Q: The target is an Arm DNA-binding domain-containing protein from Bacteroidales, with this sequence: MKIKAICRHEIVYKNGKSPLAIRFTHQRTHKTVSLGISVEPHYWDKETETIAANCPERAALQGQIDNTLASYRKKIQRLEALDIPVNFDTLFDAKQINPLKS

The starting design is a 79-residue minibinder: SLLNKFADAIEEGDPKGVIRYGYRIAASMKFKRLAENARRKIDAIANSGKMDEAALREIENIVFNAYDEDEEEAARQQQ

Computed backbone of the complex, before any changes:
């Protein structure tokens, strides 16, 4: 399971910003979850997959991206430690996989 | 574009626009199976009776994921 932040530059709101999301890749399939935040697309750095340093809102927006990525990475590590397969079902619906501790 | 109109409806919190443009994006998709699956999921949320911000966000995820899957399937079939 690979995860990364993306900017959906093909979608531009009336305020000139594009939505940010987390993209999950598993076995050559993709799933994307919206972060509920947006940035002007010229501030998105595709090489580093981060918001450029000169973005006025960078601290808040990049912090939210980093926290969300860390949260998913911790969940993946927990599933691995419990010998639960990591896939879209286990990552997004923990109710279907009742972990040994709740 | 349809994607931009859908995105604007989400940002404005317009439930009718979200449903309308979500359905139109599904109708524009190349693979009928993916389009029908997306419409069914949109219907389930719309029929729940509460179109708050969480519901609109869920529809956004449904539509964007379906759009991505449709493009990926089209790319696989071009081989």
């Amino acid at each position: 399971m690979k995860i990364k932040a993306i900017c959906r530059h093909e979608i531009v709101y009336k305020n000139g910003k594009s939505p940010l999301a987390i993209r999950f890749t598993h076995q050559r399939t993709h799933k994307t979850v919206s972060l509920g935040i947006s940035v002007e697309p010229h501030y998105w750095d595709k090489e580093t997959e981060t918001i450029a340093a000169n973005c006025p809102e960078r601290a808040a927006l990049q912090g939210q991206i980093d926290n969300t990525l860390a949260s998913y990475r911790k969940k993946i590590q927990r599933l691995e430690a419990l010998d639960i397969p990591v896939n879209f079902d286990t990552l997004f619906d923990a109710k279907q996989i009742n972990p040994l501790k709740s | 574009s349809l994607l931009n109109k859908f995105a604007d409806a989400i940002e404005e919190g317009d439930p009718k626009g979200v449903i309308r443009y979500g359905y139109r994006i599904a109708a524009s998709m190349k693979f009928k199976r993916l389009a029908e699956n997306a419409r069914r999921k949109i219907d389930a949320i719309a029929n729940s009776g509460k179109m708050d911000e969480a519901a609109l966000r869920e529809i956004e995820n449904i539509v964007f994921n379906a759009y991505d899957e449709d493009e990926e399937e089209a790319a696989r079939q071009q081989q």

Which part of the target matters here?

A: The site combines strand residues R23 and H30 to S34 with loop residues R8, E10 to N15, L35 and G36. All structures and binding effects here are model predictions, so experiments might show something different.

Q: Would the binder mutation K5D likely compromise its hold on the target?

A: Unlikely; the predicted hold stays about the same. The binder has no reliable placement on the target before or after this charge reversal in helix 1, so there are no contacts to interpret. The starting design remains the parent sequence.

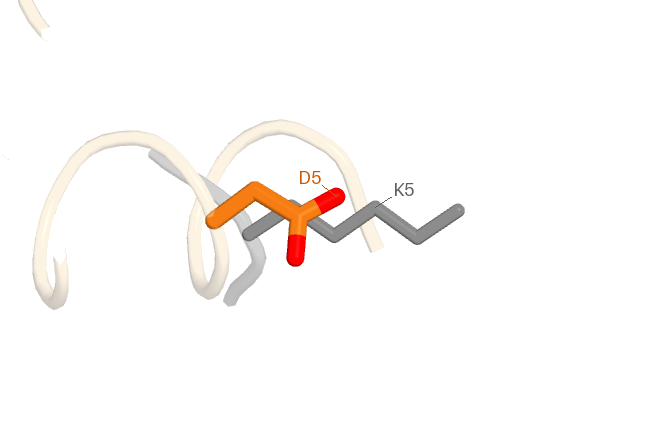
K5D is shown with no target residue near enough to draw; close-ups use gray for the old side chain, orange for the new and blue for target residues. These views use one predicted model apiece and draw its polar contacts as dashes; a bond that most other predictions lack is treated as absent in the text.

Q: Does E12D strengthen how the binder holds on?

A: No, predicted binding stays roughly where it was. The mutation shortens an acidic side chain in helix 1, and the binder's placement remains uncertain.

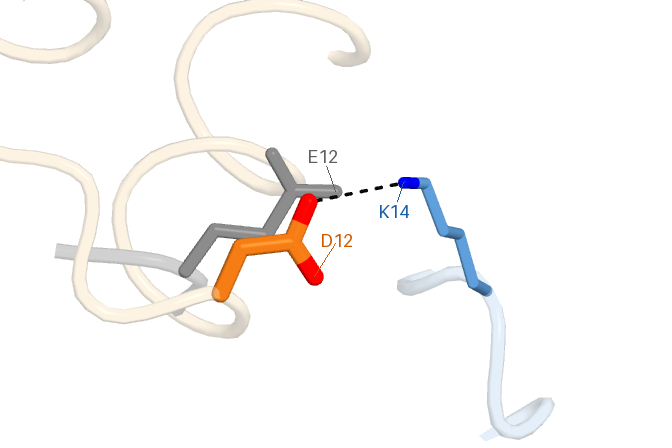
E12D is shown with target K14.

Q: Is the E60Y design worse at binding than the parent sequence?

A: Yes, it is predicted to be worse. An aromatic ring replaces an acid in helix 4, but neither design docks convincingly, so the cause is unclear. E60 stays.

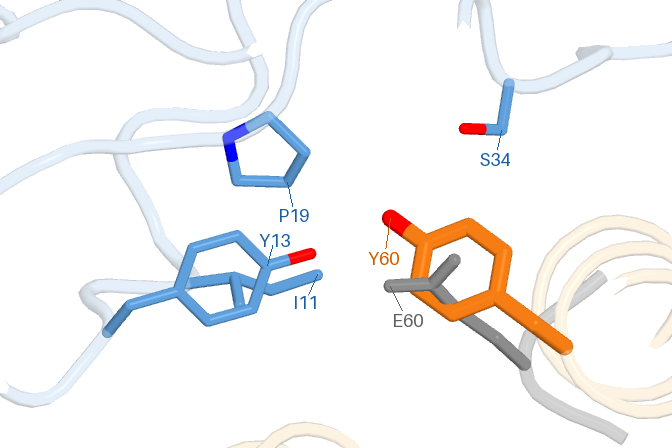
E60Y is shown with target I11, Y13, P19 and S34.

Q: Would N4Q with E11H likely compromise the hold?

A: Unlikely; the predicted hold tightens greatly, and a previously uncertain placement becomes well defined. In helix 1, Q4 rests against target I11 and hydrogen bonds to the backbone of target V12, while H11 lies against target Y13. Glutamine's extra reach and histidine's ring plausibly suit this loop, though neither mutation can take the credit alone. This design becomes the parent sequence.

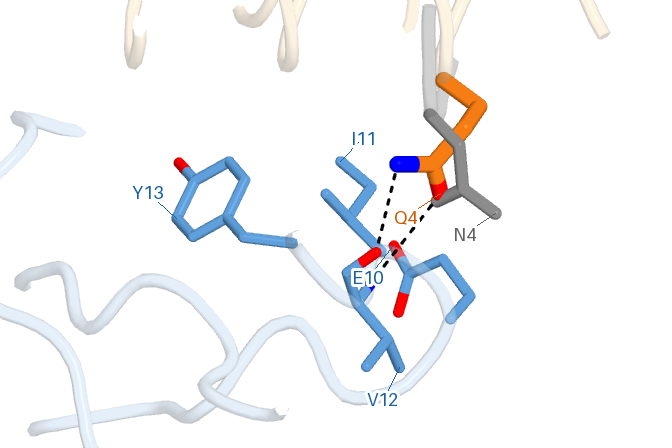
N4Q is shown with target E10, I11, V12 and Y13.

Q: Does E72H strengthen binding?

A: No, predicted binding gets weaker. E72 in helix 4 sits against target H30, whereas the histidine only grazes target R28. Giving up that contact, and a negative charge near basic target residues, probably explains the loss.

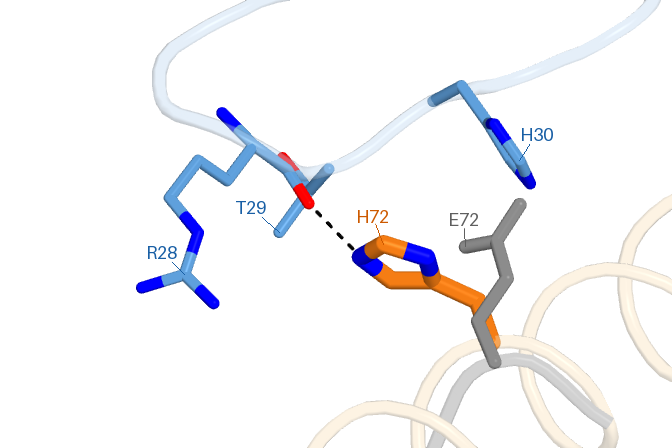
E72H is shown with target R28, T29 and H30.

Q: Is the F64D design worse than the parent sequence?

A: Yes, its computed binding is worse. F64 in helix 4 packs against target R8 and I11. Aspartate forms a salt bridge with R8, but binder D68 loses its own bridge to that arginine, and binder L3 and Q4 stop packing against I11. New contacts from binder R57 to target S34 and binder E72 to target H30 apparently cannot compensate.

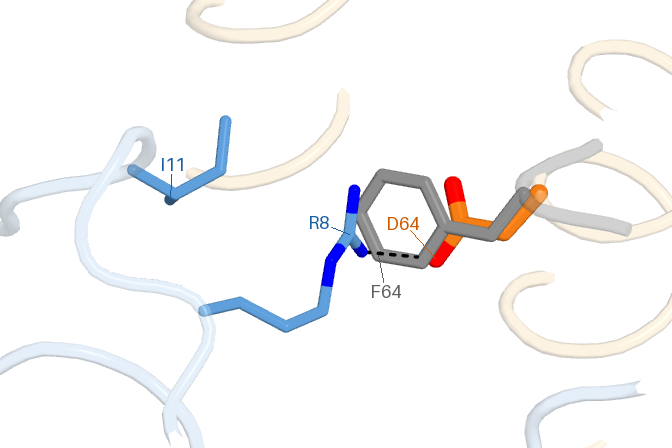
F64D is shown with target R8 and I11.

Q: Would H11Y likely loosen the binder's hold?

A: Yes, the predicted loss is large. Tyrosine keeps histidine's contact with target Y13 and also reaches K14 and N15. Binder A7 and E60 gain contacts with target Y13, and binder D8 with target K14, but Q4 no longer packs against target I11. The larger ring may shift helix 1 along the loop, although the contacts do not clearly explain so large a drop.

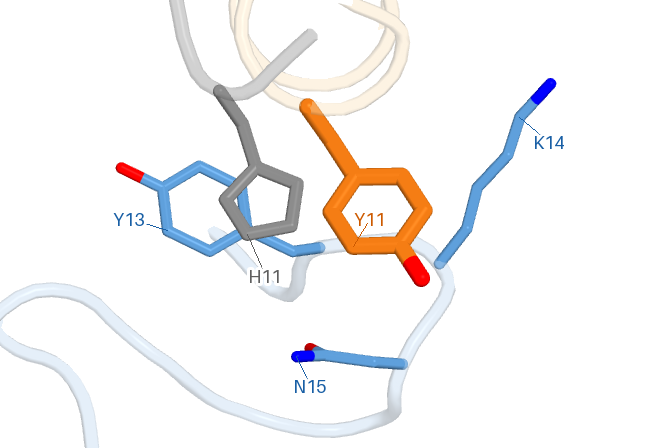
H11Y is shown with target Y13, K14 and N15.

Q: Do Q4I and N65S together strengthen binding?

A: No, predicted binding gets far weaker, and the binder loses its defined placement. In the parent sequence, Q4 touches target I11 and hydrogen bonds to the V12 backbone, while N65 in helix 4 touches target K31 and bonds to the T32 backbone. Isoleucine's side chain cannot make such a bond and serine may be too short, so either mutation could be responsible.

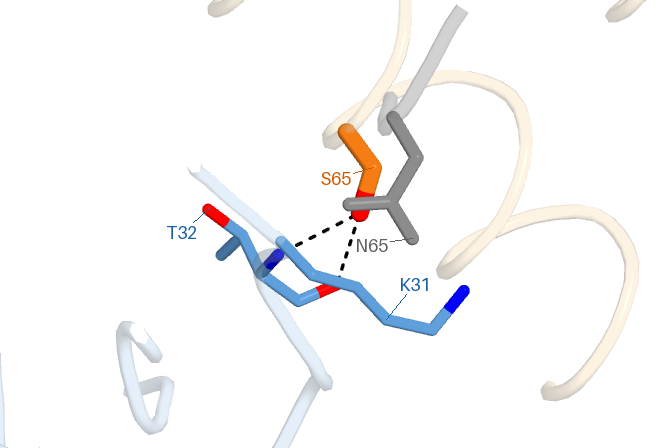
N65S is shown with target K31 and T32.

Q: Is the I25V design worse at binding?

A: No, it is predicted to be better. Neither side chain at this helix 2 position keeps contact with the target, so the interface offers no explanation. The smaller valine might alter how the binder's helices settle together. I25V joins N4Q and E11H in the parent sequence.

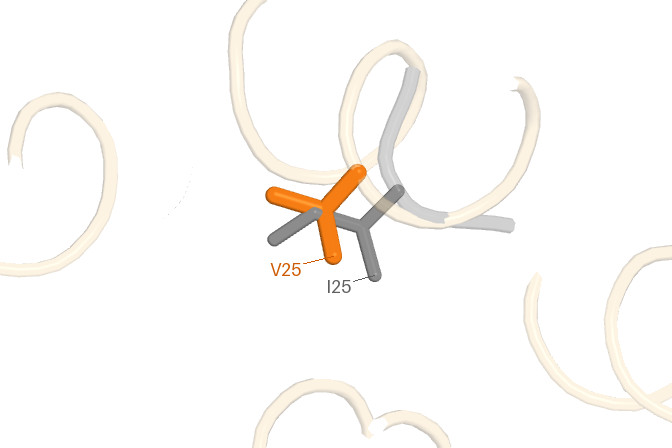
I25V is shown with no target residue near enough to draw.

Q: Would G13R with F64L likely compromise the hold?

A: Yes, a weaker hold is expected. Binder position 13, in a loop, has no lasting target contact as glycine or arginine. Leucine at 64 still meets target R8 but loses phenylalanine's contact with target I11. That makes F64L the likelier cause, though this pair cannot establish it.

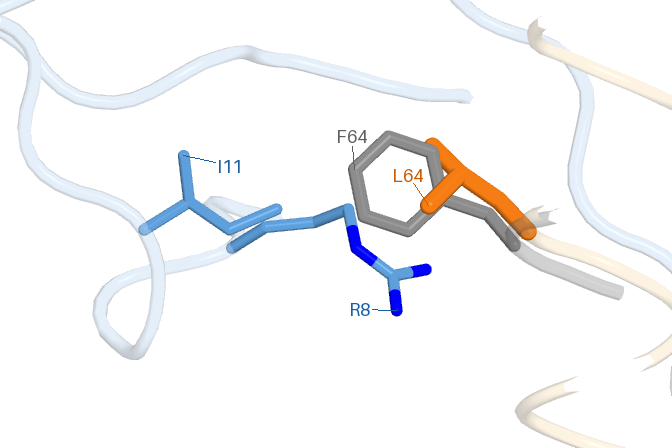
F64L is shown with target R8 and I11.

Q: Does D8Q strengthen the binder's grip?

A: No, modelled binding is about the same. D8 in helix 1 only brushes target V12 and Y13, while glutamine lies against target K14 and hydrogen bonds to its backbone. The new bond may merely repay the cost of displacing water and ordering a flexible side chain. The mutation is not kept.

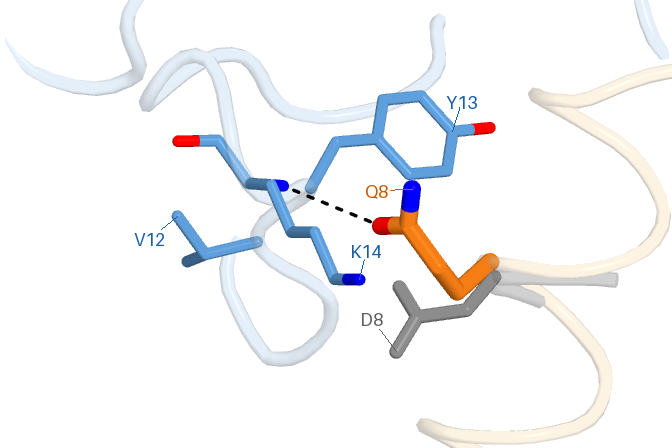
D8Q is shown with target V12, Y13 and K14.

Q: Is the design with D8Q and A35R worse than the parent sequence?

A: No, it is predicted to be equivalent. Q8 again trades light contact with target V12 and Y13 for packing and a backbone bond at K14. Binder position 35, in helix 3, does not engage the target with either side chain.

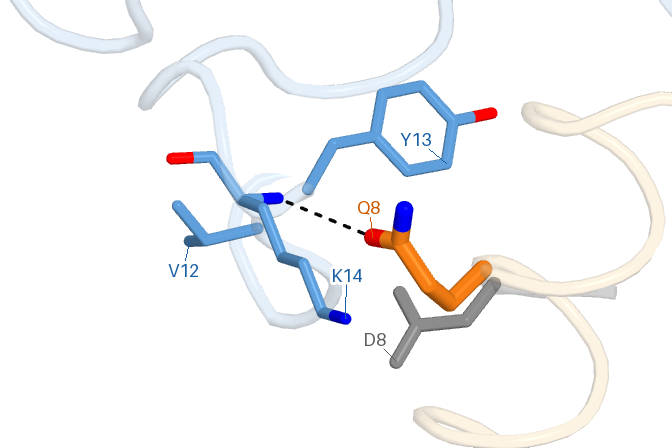
D8Q, from the design with A35R, is shown with target V12, Y13 and K14.

Q: Would L3R with F64P likely weaken the hold?

A: Yes, the predicted hold is far weaker. Binder L3 and F64 both pack against target I11, and both contacts disappear. R3 forms a salt bridge with target E10 but brings its positive charge close to target R8, which P64 hardly reaches. Proline may also distort helix 4. The two mutations' shares cannot be separated.

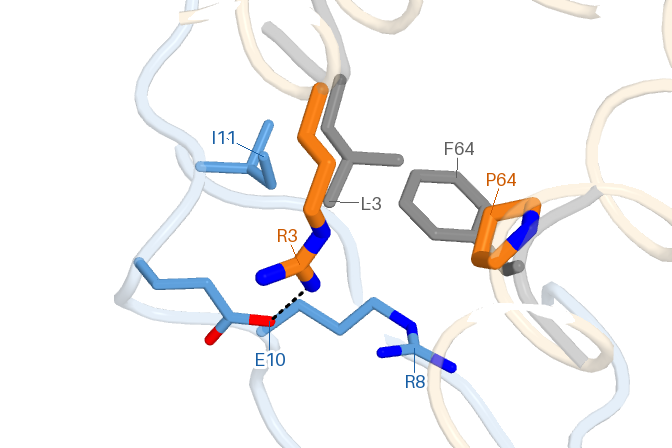
L3R and F64P are shown with target R8, E10 and I11.

Q: Does F64L alone strengthen binding?

A: No, computed binding gets weaker. Leucine keeps the contact with target R8 and loses I11, and binder D68 now lies near the like-charged target E10. F64L is therefore harmful by itself, which suggests that phenylalanine's broad ring spans R8 and I11 in a way leucine cannot.

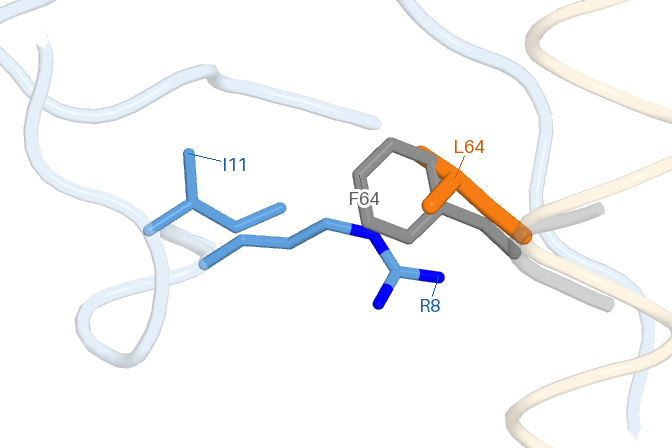
F64L alone is shown with target R8 and I11.

Q: Is the K16R design worse at binding?

A: No, the prediction is about level. This helix 2 mutation preserves the positive charge, and neither residue makes a persistent target contact. The parent sequence is unchanged.

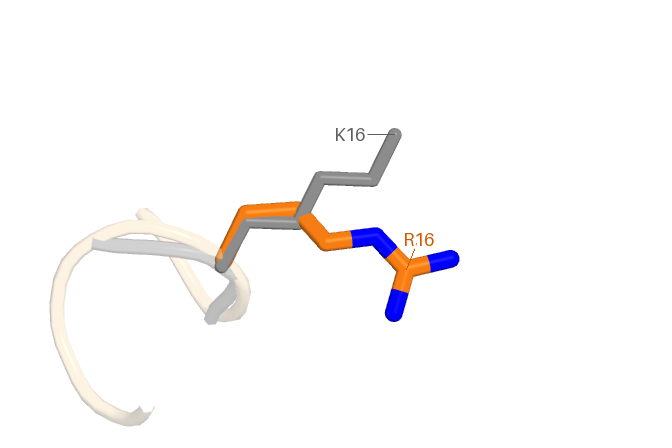
K16R is shown with no target residue near enough to draw.

Q: Would Q4M with H11N likely compromise the hold?

A: Yes, a large loss is predicted. Methionine touches target I11 and V12 but lacks glutamine's backbone hydrogen bond, while asparagine still meets target Y13, without histidine's ring. Binder A7 moves from target I11 to Y13, and binder D8 gains target K14. As with H11Y, helix 1 may sit differently on the loop, but either mutation could drive that.

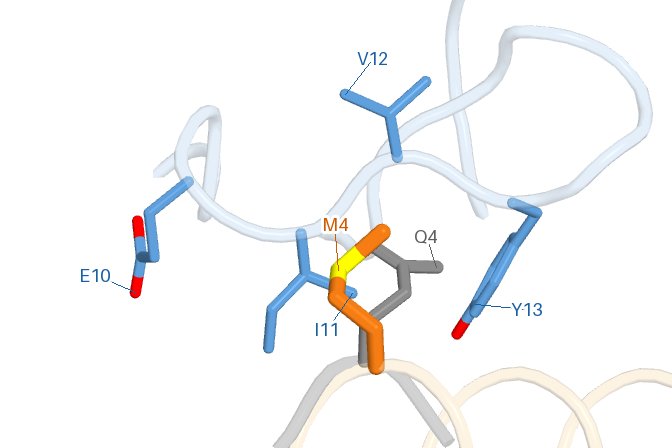
Q4M is shown with target E10, I11, V12 and Y13.

Q: Do A54R and F64L together strengthen binding?

A: No, predicted binding gets weaker. Binder position 54, in helix 4, has no stable target contact before or after, and L64 again reaches target R8 but not I11. The result resembles F64L alone, with no rescue from the arginine.

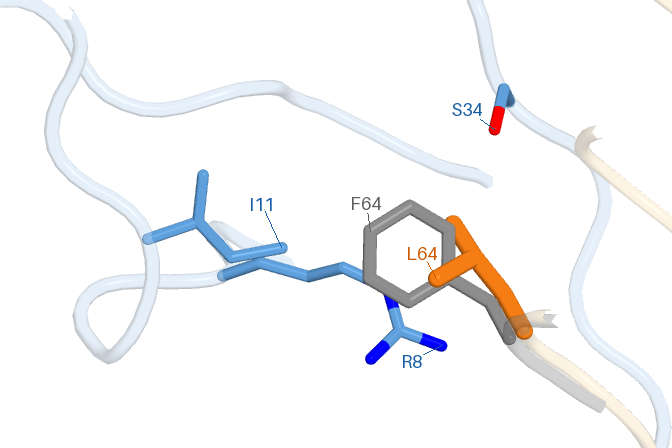
F64L is shown with target R8, I11 and S34.

Q: Is the design with D8Q and Y23R worse than the parent sequence?

A: No, its modelled binding is equivalent. Q8 once more bonds to and packs against target K14, where D8 only skims V12 and Y13. Binder position 23, in helix 2, holds no target contact as tyrosine or arginine. Neither mutation is carried forward.

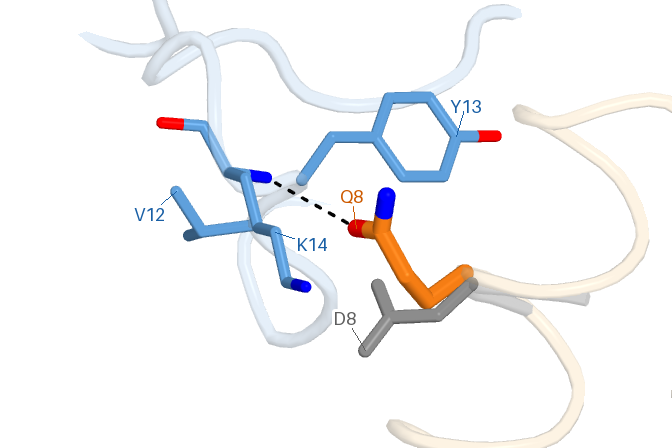
D8Q, from the design with Y23R, is shown with target V12, Y13 and K14.

Q: Which design comes out best overall?

A: The one carrying N4Q, E11H and I25V. It is predicted to bind far better than the starting design, with a confidently modelled interface. Its sequence is: SLLQKFADAIHEGDPKGVIRYGYRVAASMKFKRLAENARRKIDAIANSGKMDEAALREIENIVFNAYDEDEEEAARQQQ

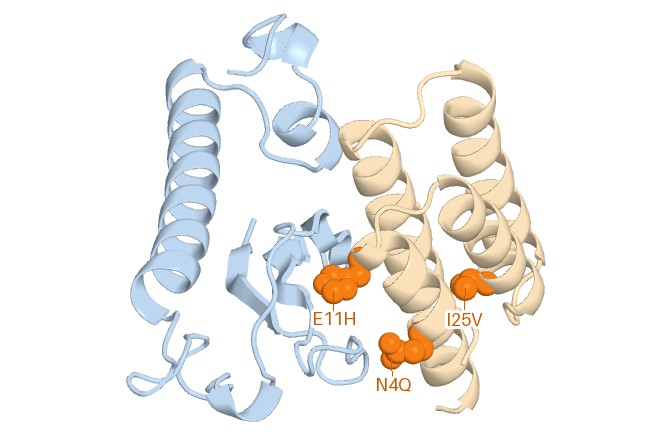
The whole final complex is shown with the target in pale blue, the binder in pale orange and the side chains of N4Q, E11H and I25V as orange spheres.

Q: What does this target want from a binder?

A: The predictions favor two helices sharing the work. Helix 1 follows the target loop, with small or aliphatic side chains at A7 and L3 against target I11, glutamine at 4 both touching I11 and bonding to the V12 backbone, and histidine at 11 against target Y13. From helix 4, phenylalanine at 64 covers target R8 and I11 together.

The rest of helix 4's modelled contact surface is polar. E60 hydrogen bonds to target S34, and the amides of N61 and N65 bond to the backbone of target S34 and T32. The acids D68 and E72 pair with target R8 and R23, with E72 also resting on target H30. The roles of binder A7, N61 and D68 are read from the structure alone, since no mutation tests them.

The predictions argue against replacing F64 with something smaller, putting histidine at 72, enlarging H11 to tyrosine, or making paired changes that remove Q4. Extra contacts around target K14 bring no predicted gain, nor do the designs adding arginines away from the interface, although valine at 25 helps without touching the target. Above all, they favor keeping target I11 well packed and the backbone hydrogen bonds to V12 and T32 intact.